Engineer: How does a binder cover a site that mixes charged side chains, many of them basic, with exposed hydrophobic ones? The target is an archaeal 4'-phosphopantetheinyl transferase domain-containing protein, and the design is an 80-residue minibinder.

Target: MKMWNPAAPPAPLDLPMGTPQGVTAAWIPVRATEPTAPPPDVREVPLVNRNEAMRFKSAKRAEEHASGRYLLAQLLFISGYDPNLLRIDRDAYRRPMIAGLDFPPSVSIAHSGGVAAVVIGPNRLAIGLDLEPLDVTRQRNILPLMASPGERKLLGKLWDEDAEEASVRTTELWVAKEAILKATGLGMGLAPQSFTAEGLHEVQIPNRGIFHILRSQVEFDGRPFALSLSYQN

Starting binder: SDDDDDDRLTNEQLEAKIRQILADYYGSSGSEEYKKALAYALENIDAIQALLYQDSVRDELDREMMLKRFVTGLAKQLEQ

Predicted starting complex, target first:
């Protein structure tokens, strides 16, 4: 049996105010953005599924995946789990799920802009985490793909008035919607245009109930990111 | 942007996938609803392309599911 023995605990990730009890999170830089040493074989990283690992077409994508799974193993280890006895399965909409326990913690994994982040929480808490850099210009043209009619009108007007602020607000909305979609487990089966999240602390999702929306801006190595955590009790 | 650019779908390839998704969604490719949805999706093809290949999208399976989400979301907007 191979043991993945983390050299140091992962950096804690500050979650937004209002995050439920029992939720913990961490982040690391994606290894592909710090290429000073050869990456480990992704098939040897804890919690990597070998069939998924064989489908990566580039080293960059393999390292992004491995960074997230290594980070999750570190977070699970400091939280009292043995990650060598666990695995990550995916549900029907490819949401990651911890397996190997009767009542595993809930999990959400995100990476963007050279950062990997992971959150775990109590088994009964549905959670979704997303983040995106704010120093990358979003484009107005994504609004039809993600905004409800009211959001599209509101943000479209902001784009006319202040494109820099509109880019930030559009990114924050995108991140919130992705976090909600992850928390619902409906992922690709729920159209983000079908619900409104802008300016709200919760959203009603048909046949699933109410999802809370938490938002913050965080920095990683001086780079600003929008971050959102969505959850349902 | 290394070898990932060689794996990126062209807009022509992306259009073919959009046509298939909408044919499945409507059950045919001859309806007026299909034609309107196709035109709308093609109006947004550059945005679809940009989001499918953003840094946070991990693999081709997630990309395929995201594409389906974008295209069916646009179609549903026209039904409203």
């Amino acid at each position: 049996m191979k043991m993945w023995n983390p050299a140091a605990p992962p950096a804690p990730l500050d979650l937004p105010m209002g995050t439920p009890q029992g939720v913990t999170a961490a982040w690391i830089p994606v290894r592909a953005t710090e290429p000073t040493a050869p990456p480990p074989d992704v098939r040897e990283v804890p919690l990597v599924n070998r069939n998924e690992a064989m489908r990566f077409k580039s080293a960059k994508r393999a390292e992004e995946h491995a960074s997230g799974r290594y980070l999750l193993a570190q977070l699970l280890f400091i939280s009292g789990y043995d990650p060598n006895l666990l695995r990550i399965d995916r549900d029907a909409y490819r949401r990651p799920m911890i397996a190997g326990l009767d009542f595993p913690p809930s999990v959400s994994i995100a990476h963007s802009g050279g950062v990997a982040a992971v959150v775990i929480g109590p088994n009964r808490l549905a959670i979704g985490l997303d983040l995106e850099p704010l120093d990358v210009t979003r484009q107005r043209n994504i609004l039809p793909l993600m905004a409800s009619p009211g959001e599209r009108k509101l943000l479209g007007k902001l784009w006319d008035e202040d494109a820099e602020e509109a880019s930030v607000r559009t990114t924050e909305l995108w991140v919130a919607k992705e976090a909600i979609l992850k928390a619902t487990g409906l992922g690709m089966g729920l159209a983000p245009q079908s619900f409104t999240a802008e300016g709200l602390h919760e959203v009603q999702i048909p046949n699933r109930g109410i999802f809370h929306i938490l938002r913050s801006q965080v920095e990683f190595d001086g780079r600003p990111f929008a971050l959102s955590l969505s959850y349902q009790n | 942007s290394d070898d990932d650019d060689d794996d990126r779908l062209t807009n022509e390839q992306l259009e073919a996938k959009i046509r298939q998704i909408l044919a499945d969604y409507y059950g045919s490719s001859g309806s007026e609803e299909y034609k309107k949805a196709l035109a709308y999706a093609l109006e947004n093809i550059d945005a679809i392309q940009a989001l499918l290949y953003q840094d946070s999208v991990r693999d081709e399976l997630d990309r395929e599911m995201m594409l389906k989400r974008f295209v069916t979301g646009l179609a549903k907007q026209l039904e409203q």

Analyst: It has to compensate for the water it displaces from polar groups while fitting the nonpolar surface. Every verdict on binding here, like every structure, is computed rather than measured. Each variant is compared with the parent sequence, the best binder so far.

Engineer: Binder Lys36, in helix 2, has no steady target contact. Would Lys36→Ala mature affinity?

Analyst: No, it erodes predicted affinity. Alanine makes no steady contact either, so the interface doesn't explain the loss.

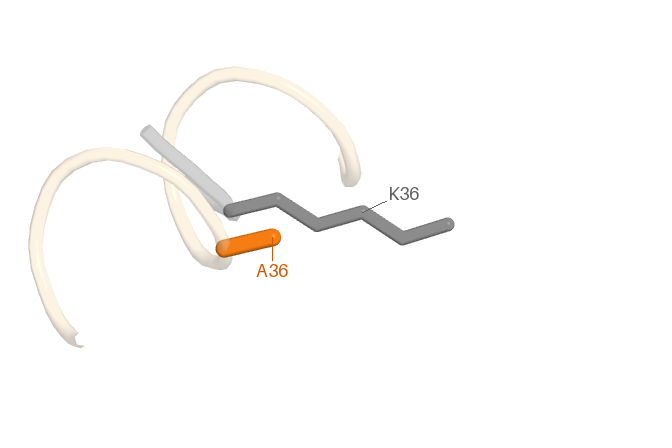
Lys36→Ala, with the old side chain gray and the new one orange; target residues, otherwise blue, are too distant to appear. Here and below, any dashes link polar atoms that lie close in one sampled model; the text follows the consensus of the predictions, so the two can differ.

Engineer: Consider Glu60→Leu in helix 3, where the glutamate also lacks a steady partner. Does it raise, lower or preserve binding?

Analyst: It sharply lowers predicted binding. Leucine finds no lasting partner, although binder Asp6 now meets target Lys57. Losing negative charge near a basic site may matter, but the contacts leave the cause open.

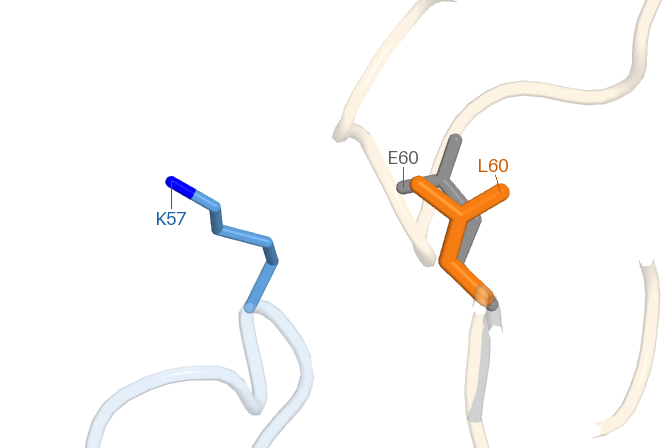
Glu60→Leu, with target Lys57.

Engineer: Binder Phe70 rests against target Leu145 and Trp174. Does Phe70→Lys lose or gain affinity?

Analyst: It loses heavily in the prediction, and the binder cannot be placed reliably. That hydrophobic patch probably resists burying a charge in place of an aromatic ring.

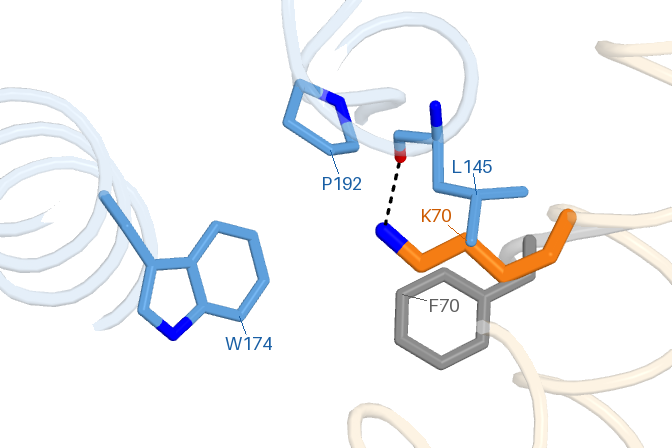
Phe70→Lys, with target Leu145, Trp174 and Pro192.

Engineer: Binder Gln77 lies against target Gln193. Is Gln77→Asn an affinity-maturing mutation?

Analyst: No, modelled affinity falls. Asparagine only grazes target Pro144, Pro149 and Gln193, though binder Arg58 picks up target Phe56. One methylene shorter, the amide may not reach far enough.

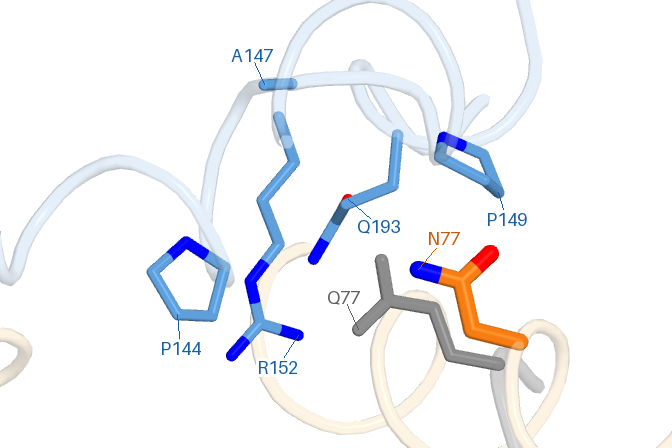
Gln77→Asn, with target Pro144, Pro149 and Gln193.

Engineer: Binder Asp4, in a loop, forms a salt bridge with target Arg61. What does Asp4→Thr do to binding?

Analyst: It roughly preserves predicted binding and isn't kept. Threonine brushes target Lys57 and Ser58, while binder Arg58 gains a backbone hydrogen bond to target Arg61, perhaps offsetting the lost bridge.

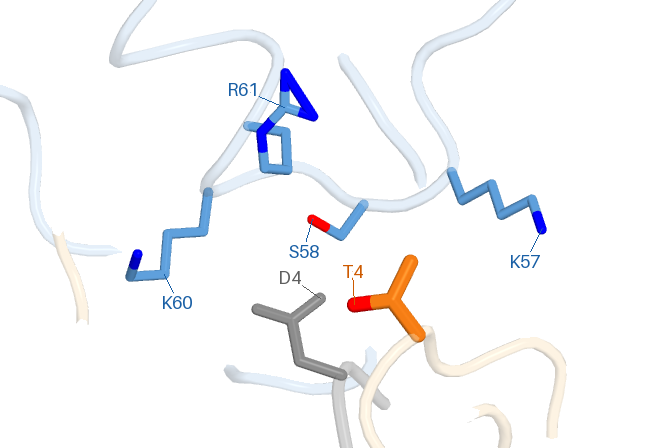
Asp4→Thr, with target Lys57, Ser58 and Arg61.

Engineer: Binder Leu51 nestles among target Ile142, Leu145 and Trp174. Is Leu51→Tyr a gain or a loss?

Analyst: A large predicted loss, with no dependable binding geometry. Tyrosine's larger ring and polar hydroxyl probably fit poorly where leucine sits.

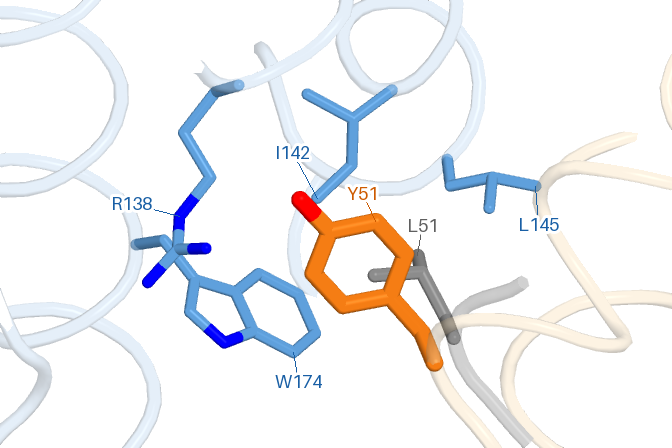
Leu51→Tyr, with target Ile142, Leu145 and Trp174.

Engineer: Binder Asp55 forms salt bridges with target Lys60 and Arg61 and backbone-mediated hydrogen bonds with Arg61 and Gly113, but sits near the target's acidic Glu64. Would Asp55→Pro mature affinity?

Analyst: No, computed affinity erodes severely, and no convincing complex emerges. Proline removes both the carboxylate and the backbone NH while constraining the loop, which likely dismantles this network.

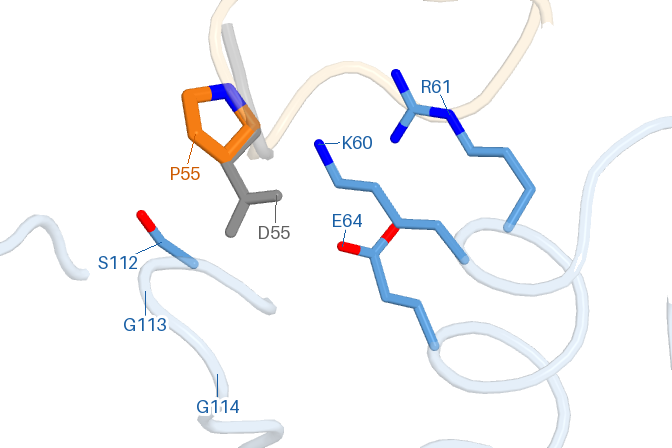
Asp55→Pro, with target Lys60, Arg61, Glu64 and Gly113.

Engineer: Consider Ala47→Arg, where helix 2 meets target Asn141 and Ile142. Does binding rise, fall or hold?

Analyst: Predicted binding falls steeply, leaving the binder's placement uncertain. A spot that accommodates a methyl group may have no room for arginine.

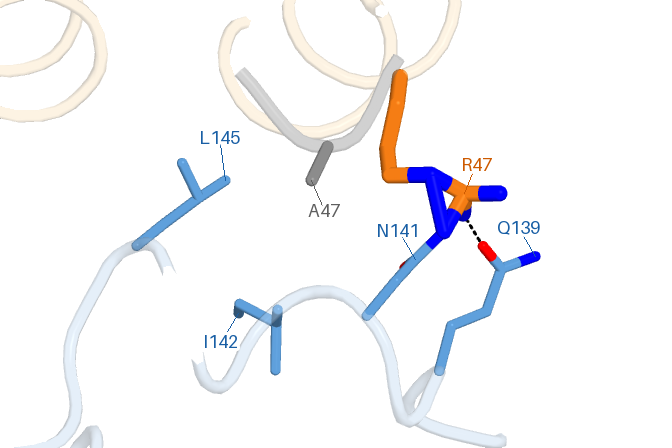
Ala47→Arg, with target Asn141, Ile142 and Leu145.

Engineer: Back at binder Gln77, beside target Gln193, does Gln77→Arg lose or gain affinity?

Analyst: It is expected to lose a great deal, and there is no trustworthy arrangement to inspect. With asparagine also worse, glutamine's combination of length and neutrality seems to suit this position.

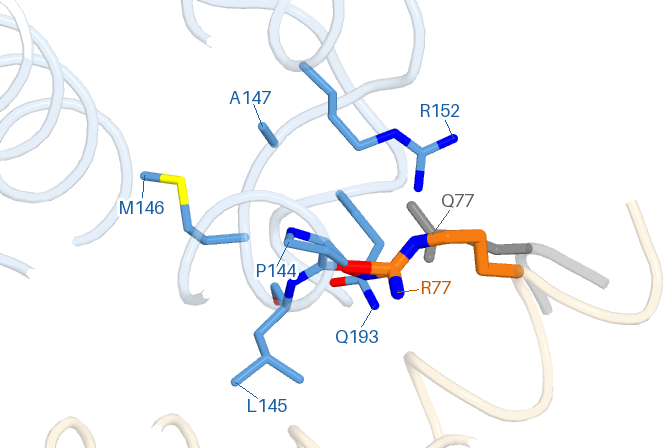
Gln77→Arg, with target Pro144, Arg152 and Gln193.

Engineer: Would Ala47→Phe mature affinity, replacing the methyl against target Asn141 and Ile142 with a ring?

Analyst: No, it badly erodes predicted affinity, and the docking is unresolved. Phenylalanine is uncharged, so bulk looks like the problem it shares with arginine.

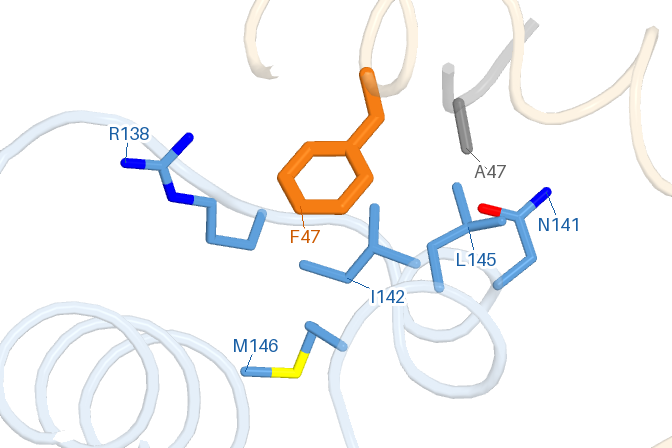
Ala47→Phe, with target Asn141, Ile142 and Leu145.

Engineer: Binder Arg58, in a loop, touches target His111 and lies near target Arg90. Does Arg58→Met raise, lower or preserve binding?

Analyst: It raises predicted binding, and this variant becomes the parent sequence. Methionine only skims target Phe56, so relief of repulsion from Arg90 is a plausible cause. Other contacts shift too: binder Asp7 and Ser56 engage target Arg61, and binder Gln54 hydrogen-bonds to target Glu132. Binder Asp55 loses its bridge to target Lys60 but escapes Glu64.

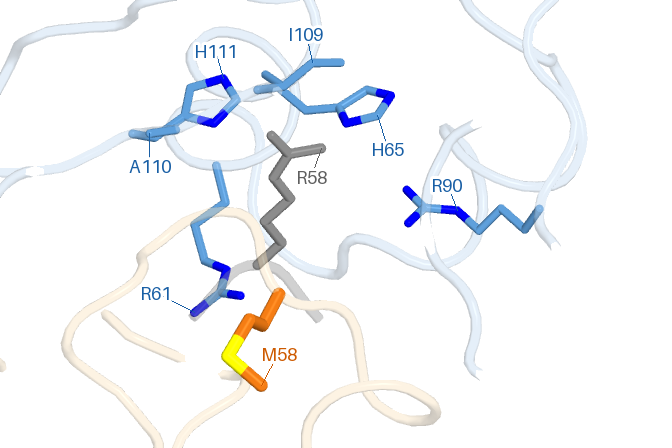
Arg58→Met, with target Arg61, Arg90 and His111.

Engineer: With binder Met58 hardly reaching target Phe56, does Met58→Trp lose or gain affinity?

Analyst: It loses modelled affinity, so methionine stays. Tryptophan lies against target His65 and His111, but the new bonds from binder Asp7, Gln54 and Ser56 disappear. The added packing apparently fails to pay for that rearrangement.

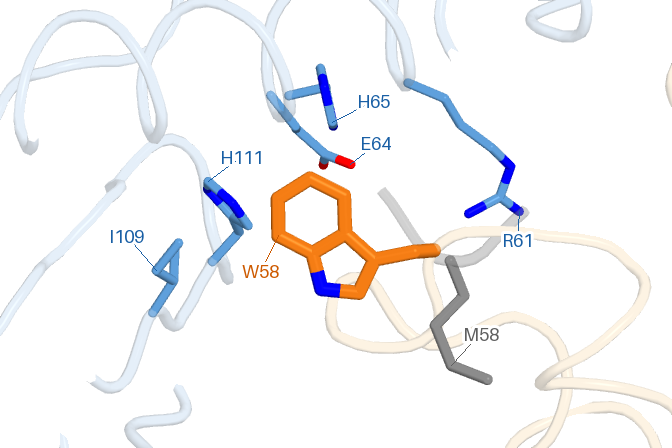
Met58→Trp, with target Arg61, His65 and His111.

Engineer: Does Ala47→Val, a smaller enlargement against target Asn141 and Ile142, count as affinity-maturing?

Analyst: No, predicted affinity drops sharply, with no credible bound structure. All three larger replacements fare badly, suggesting that the helix approaches too closely even for branched valine.

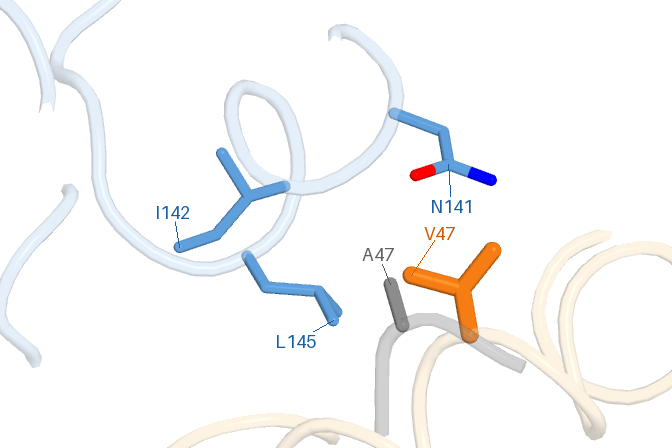
Ala47→Val, with target Asn141, Ile142 and Leu145.

Engineer: Consider Met65→Leu, where the binder's methionine contacts target Tyr93, Arg94 and Met188. How does binding respond?

Analyst: Computed binding is about the same, and the parent sequence stands. Of those partners leucine keeps only Met188, but new contacts elsewhere, including a hydrogen bond from binder Gln54 to target Trp174, may compensate.

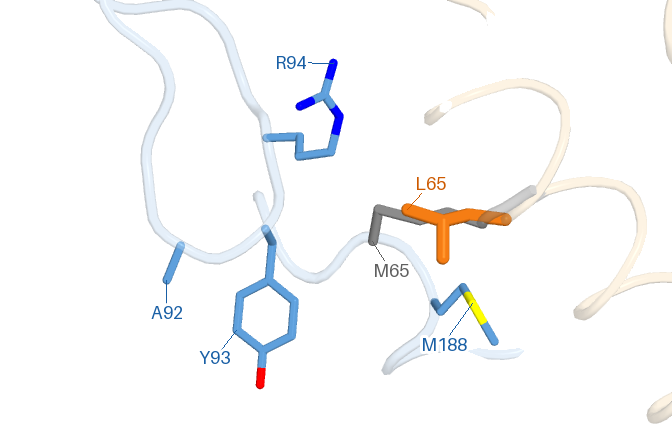
Met65→Leu, with target Tyr93, Arg94 and Met188.

Engineer: Binder Tyr40 hydrogen-bonds to target Arg152. Does Tyr40→Trp gain or lose affinity?

Analyst: Neither, by the prediction, so tyrosine remains. Tryptophan leans on target Pro144 and Arg152, seemingly trading a hydrogen bond for packing of similar worth.

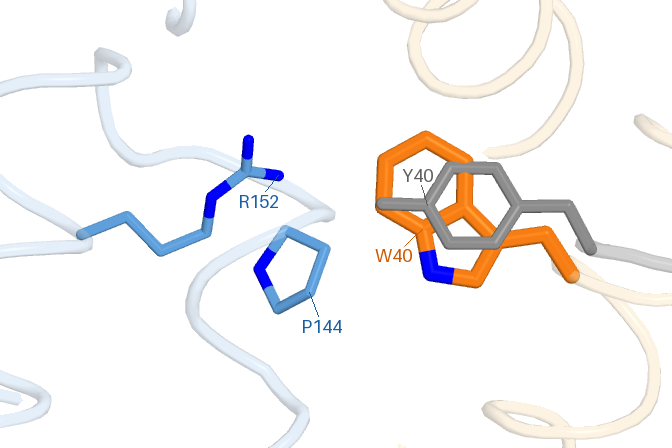
Tyr40→Trp, with target Pro144 and Arg152.

Engineer: Binder Asp7 touches target Lys57 and forms a salt bridge with target Arg61. Would Asp7→Pro mature affinity?

Analyst: Yes, it matures predicted affinity and joins Met58 in the parent sequence. Proline keeps the Lys57 contact, while neighbouring binder Asp6 gains hydrogen bonds to target Lys57 and Ser58. A stiffer loop may position Asp6 well enough to outweigh the lost bridge and the hydrogen bonds lost by binder Gln54 and Ser56.

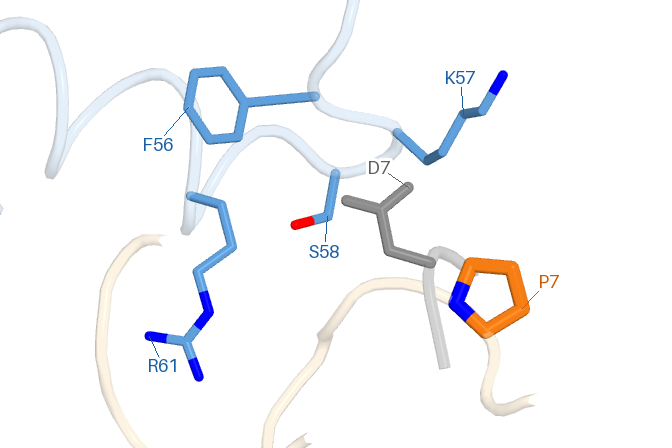
Asp7→Pro, with target Lys57, Ser58 and Arg61.

Engineer: Consider Met58→Glu, replacing that glancing contact with target Phe56. Does it raise, lower or preserve binding?

Analyst: It raises predicted binding and is carried forward with Pro7. Glutamate forms a salt bridge with target Arg90, and both packs against and hydrogen-bonds to target His65 and His111. The binder's N-terminal loop also shifts, releasing target Lys57 and touching Pro35 and Lys60. The progression from arginine through methionine to glutamate suggests repulsion first removed, then replaced by attraction.

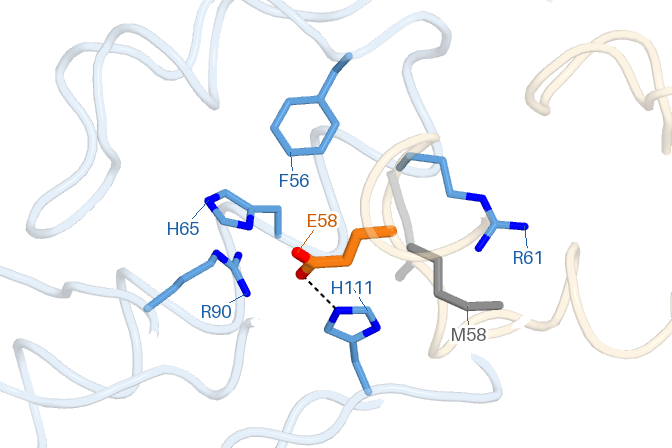
Met58→Glu, with target His65, Arg90 and His111.

Engineer: Binder Asp62, in helix 3, pairs its charge with target Arg94. Does Asp62→Val lose or gain affinity?

Analyst: It loses a lot of predicted affinity and is dropped. Valine scarcely reaches Arg94, binder Glu58 loses its hydrogen bond to target His111, and binder Asp59 loses its bridge to target Arg55. The Asp62 salt bridge probably steadies the adjoining loop as well.

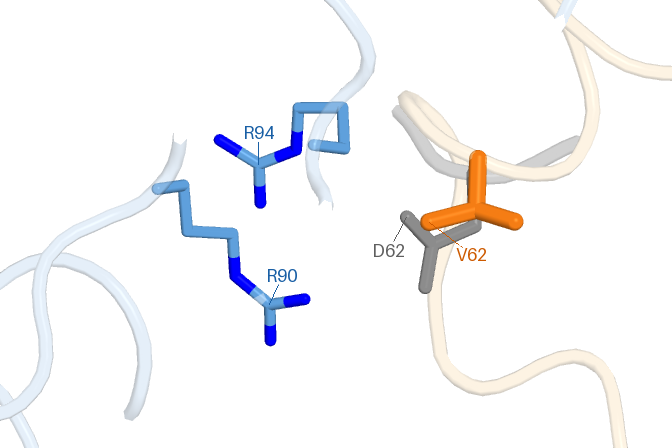
Asp62→Val, with target Arg90 and Arg94.

Engineer: Which design comes out best overall?

Analyst: Asp7→Pro/Arg58→Glu, which has a confidently modelled interface and is predicted to bind far better than the start.

Final binder: SDDDDDPRLTNEQLEAKIRQILADYYGSSGSEEYKKALAYALENIDAIQALLYQDSVEDELDREMMLKRFVTGLAKQLEQ

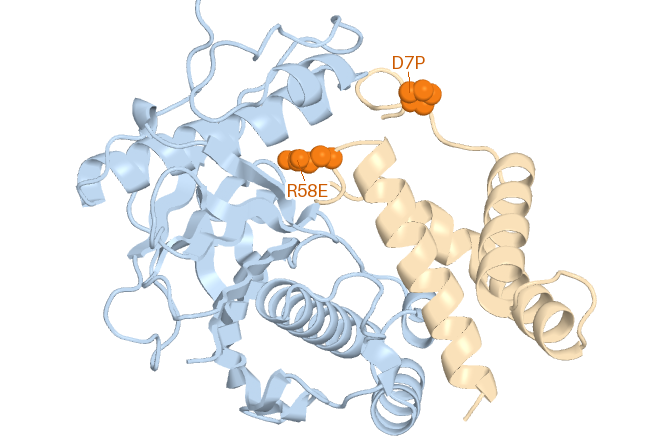
The final complex, with the target pale blue, the binder pale orange and the side chains from Asp7→Pro/Arg58→Glu as orange spheres.

Engineer: What does this target want from a binder?

Analyst: The predictions favor well-placed carboxylates facing its basic residues: binder Asp55 at target Lys60, binder Glu58 at target Arg90 and the two histidines, and binder Asp62 at target Arg94. They also favor binder Leu51 and Phe70 against the hydrophobic patch around target Leu145 and Trp174.

Elsewhere on the binder, they prefer tiny alanine at 47, glutamine at 77 and proline at 7, while positions 4, 40 and 65 tolerate the replacements tried. They argue against enlarging 47, tyrosine at 51, positive charge at 58 or 70, and removing the acids at 55 or 62. Binder Lys36 and Glu60 also look worth keeping, even without steady target contacts.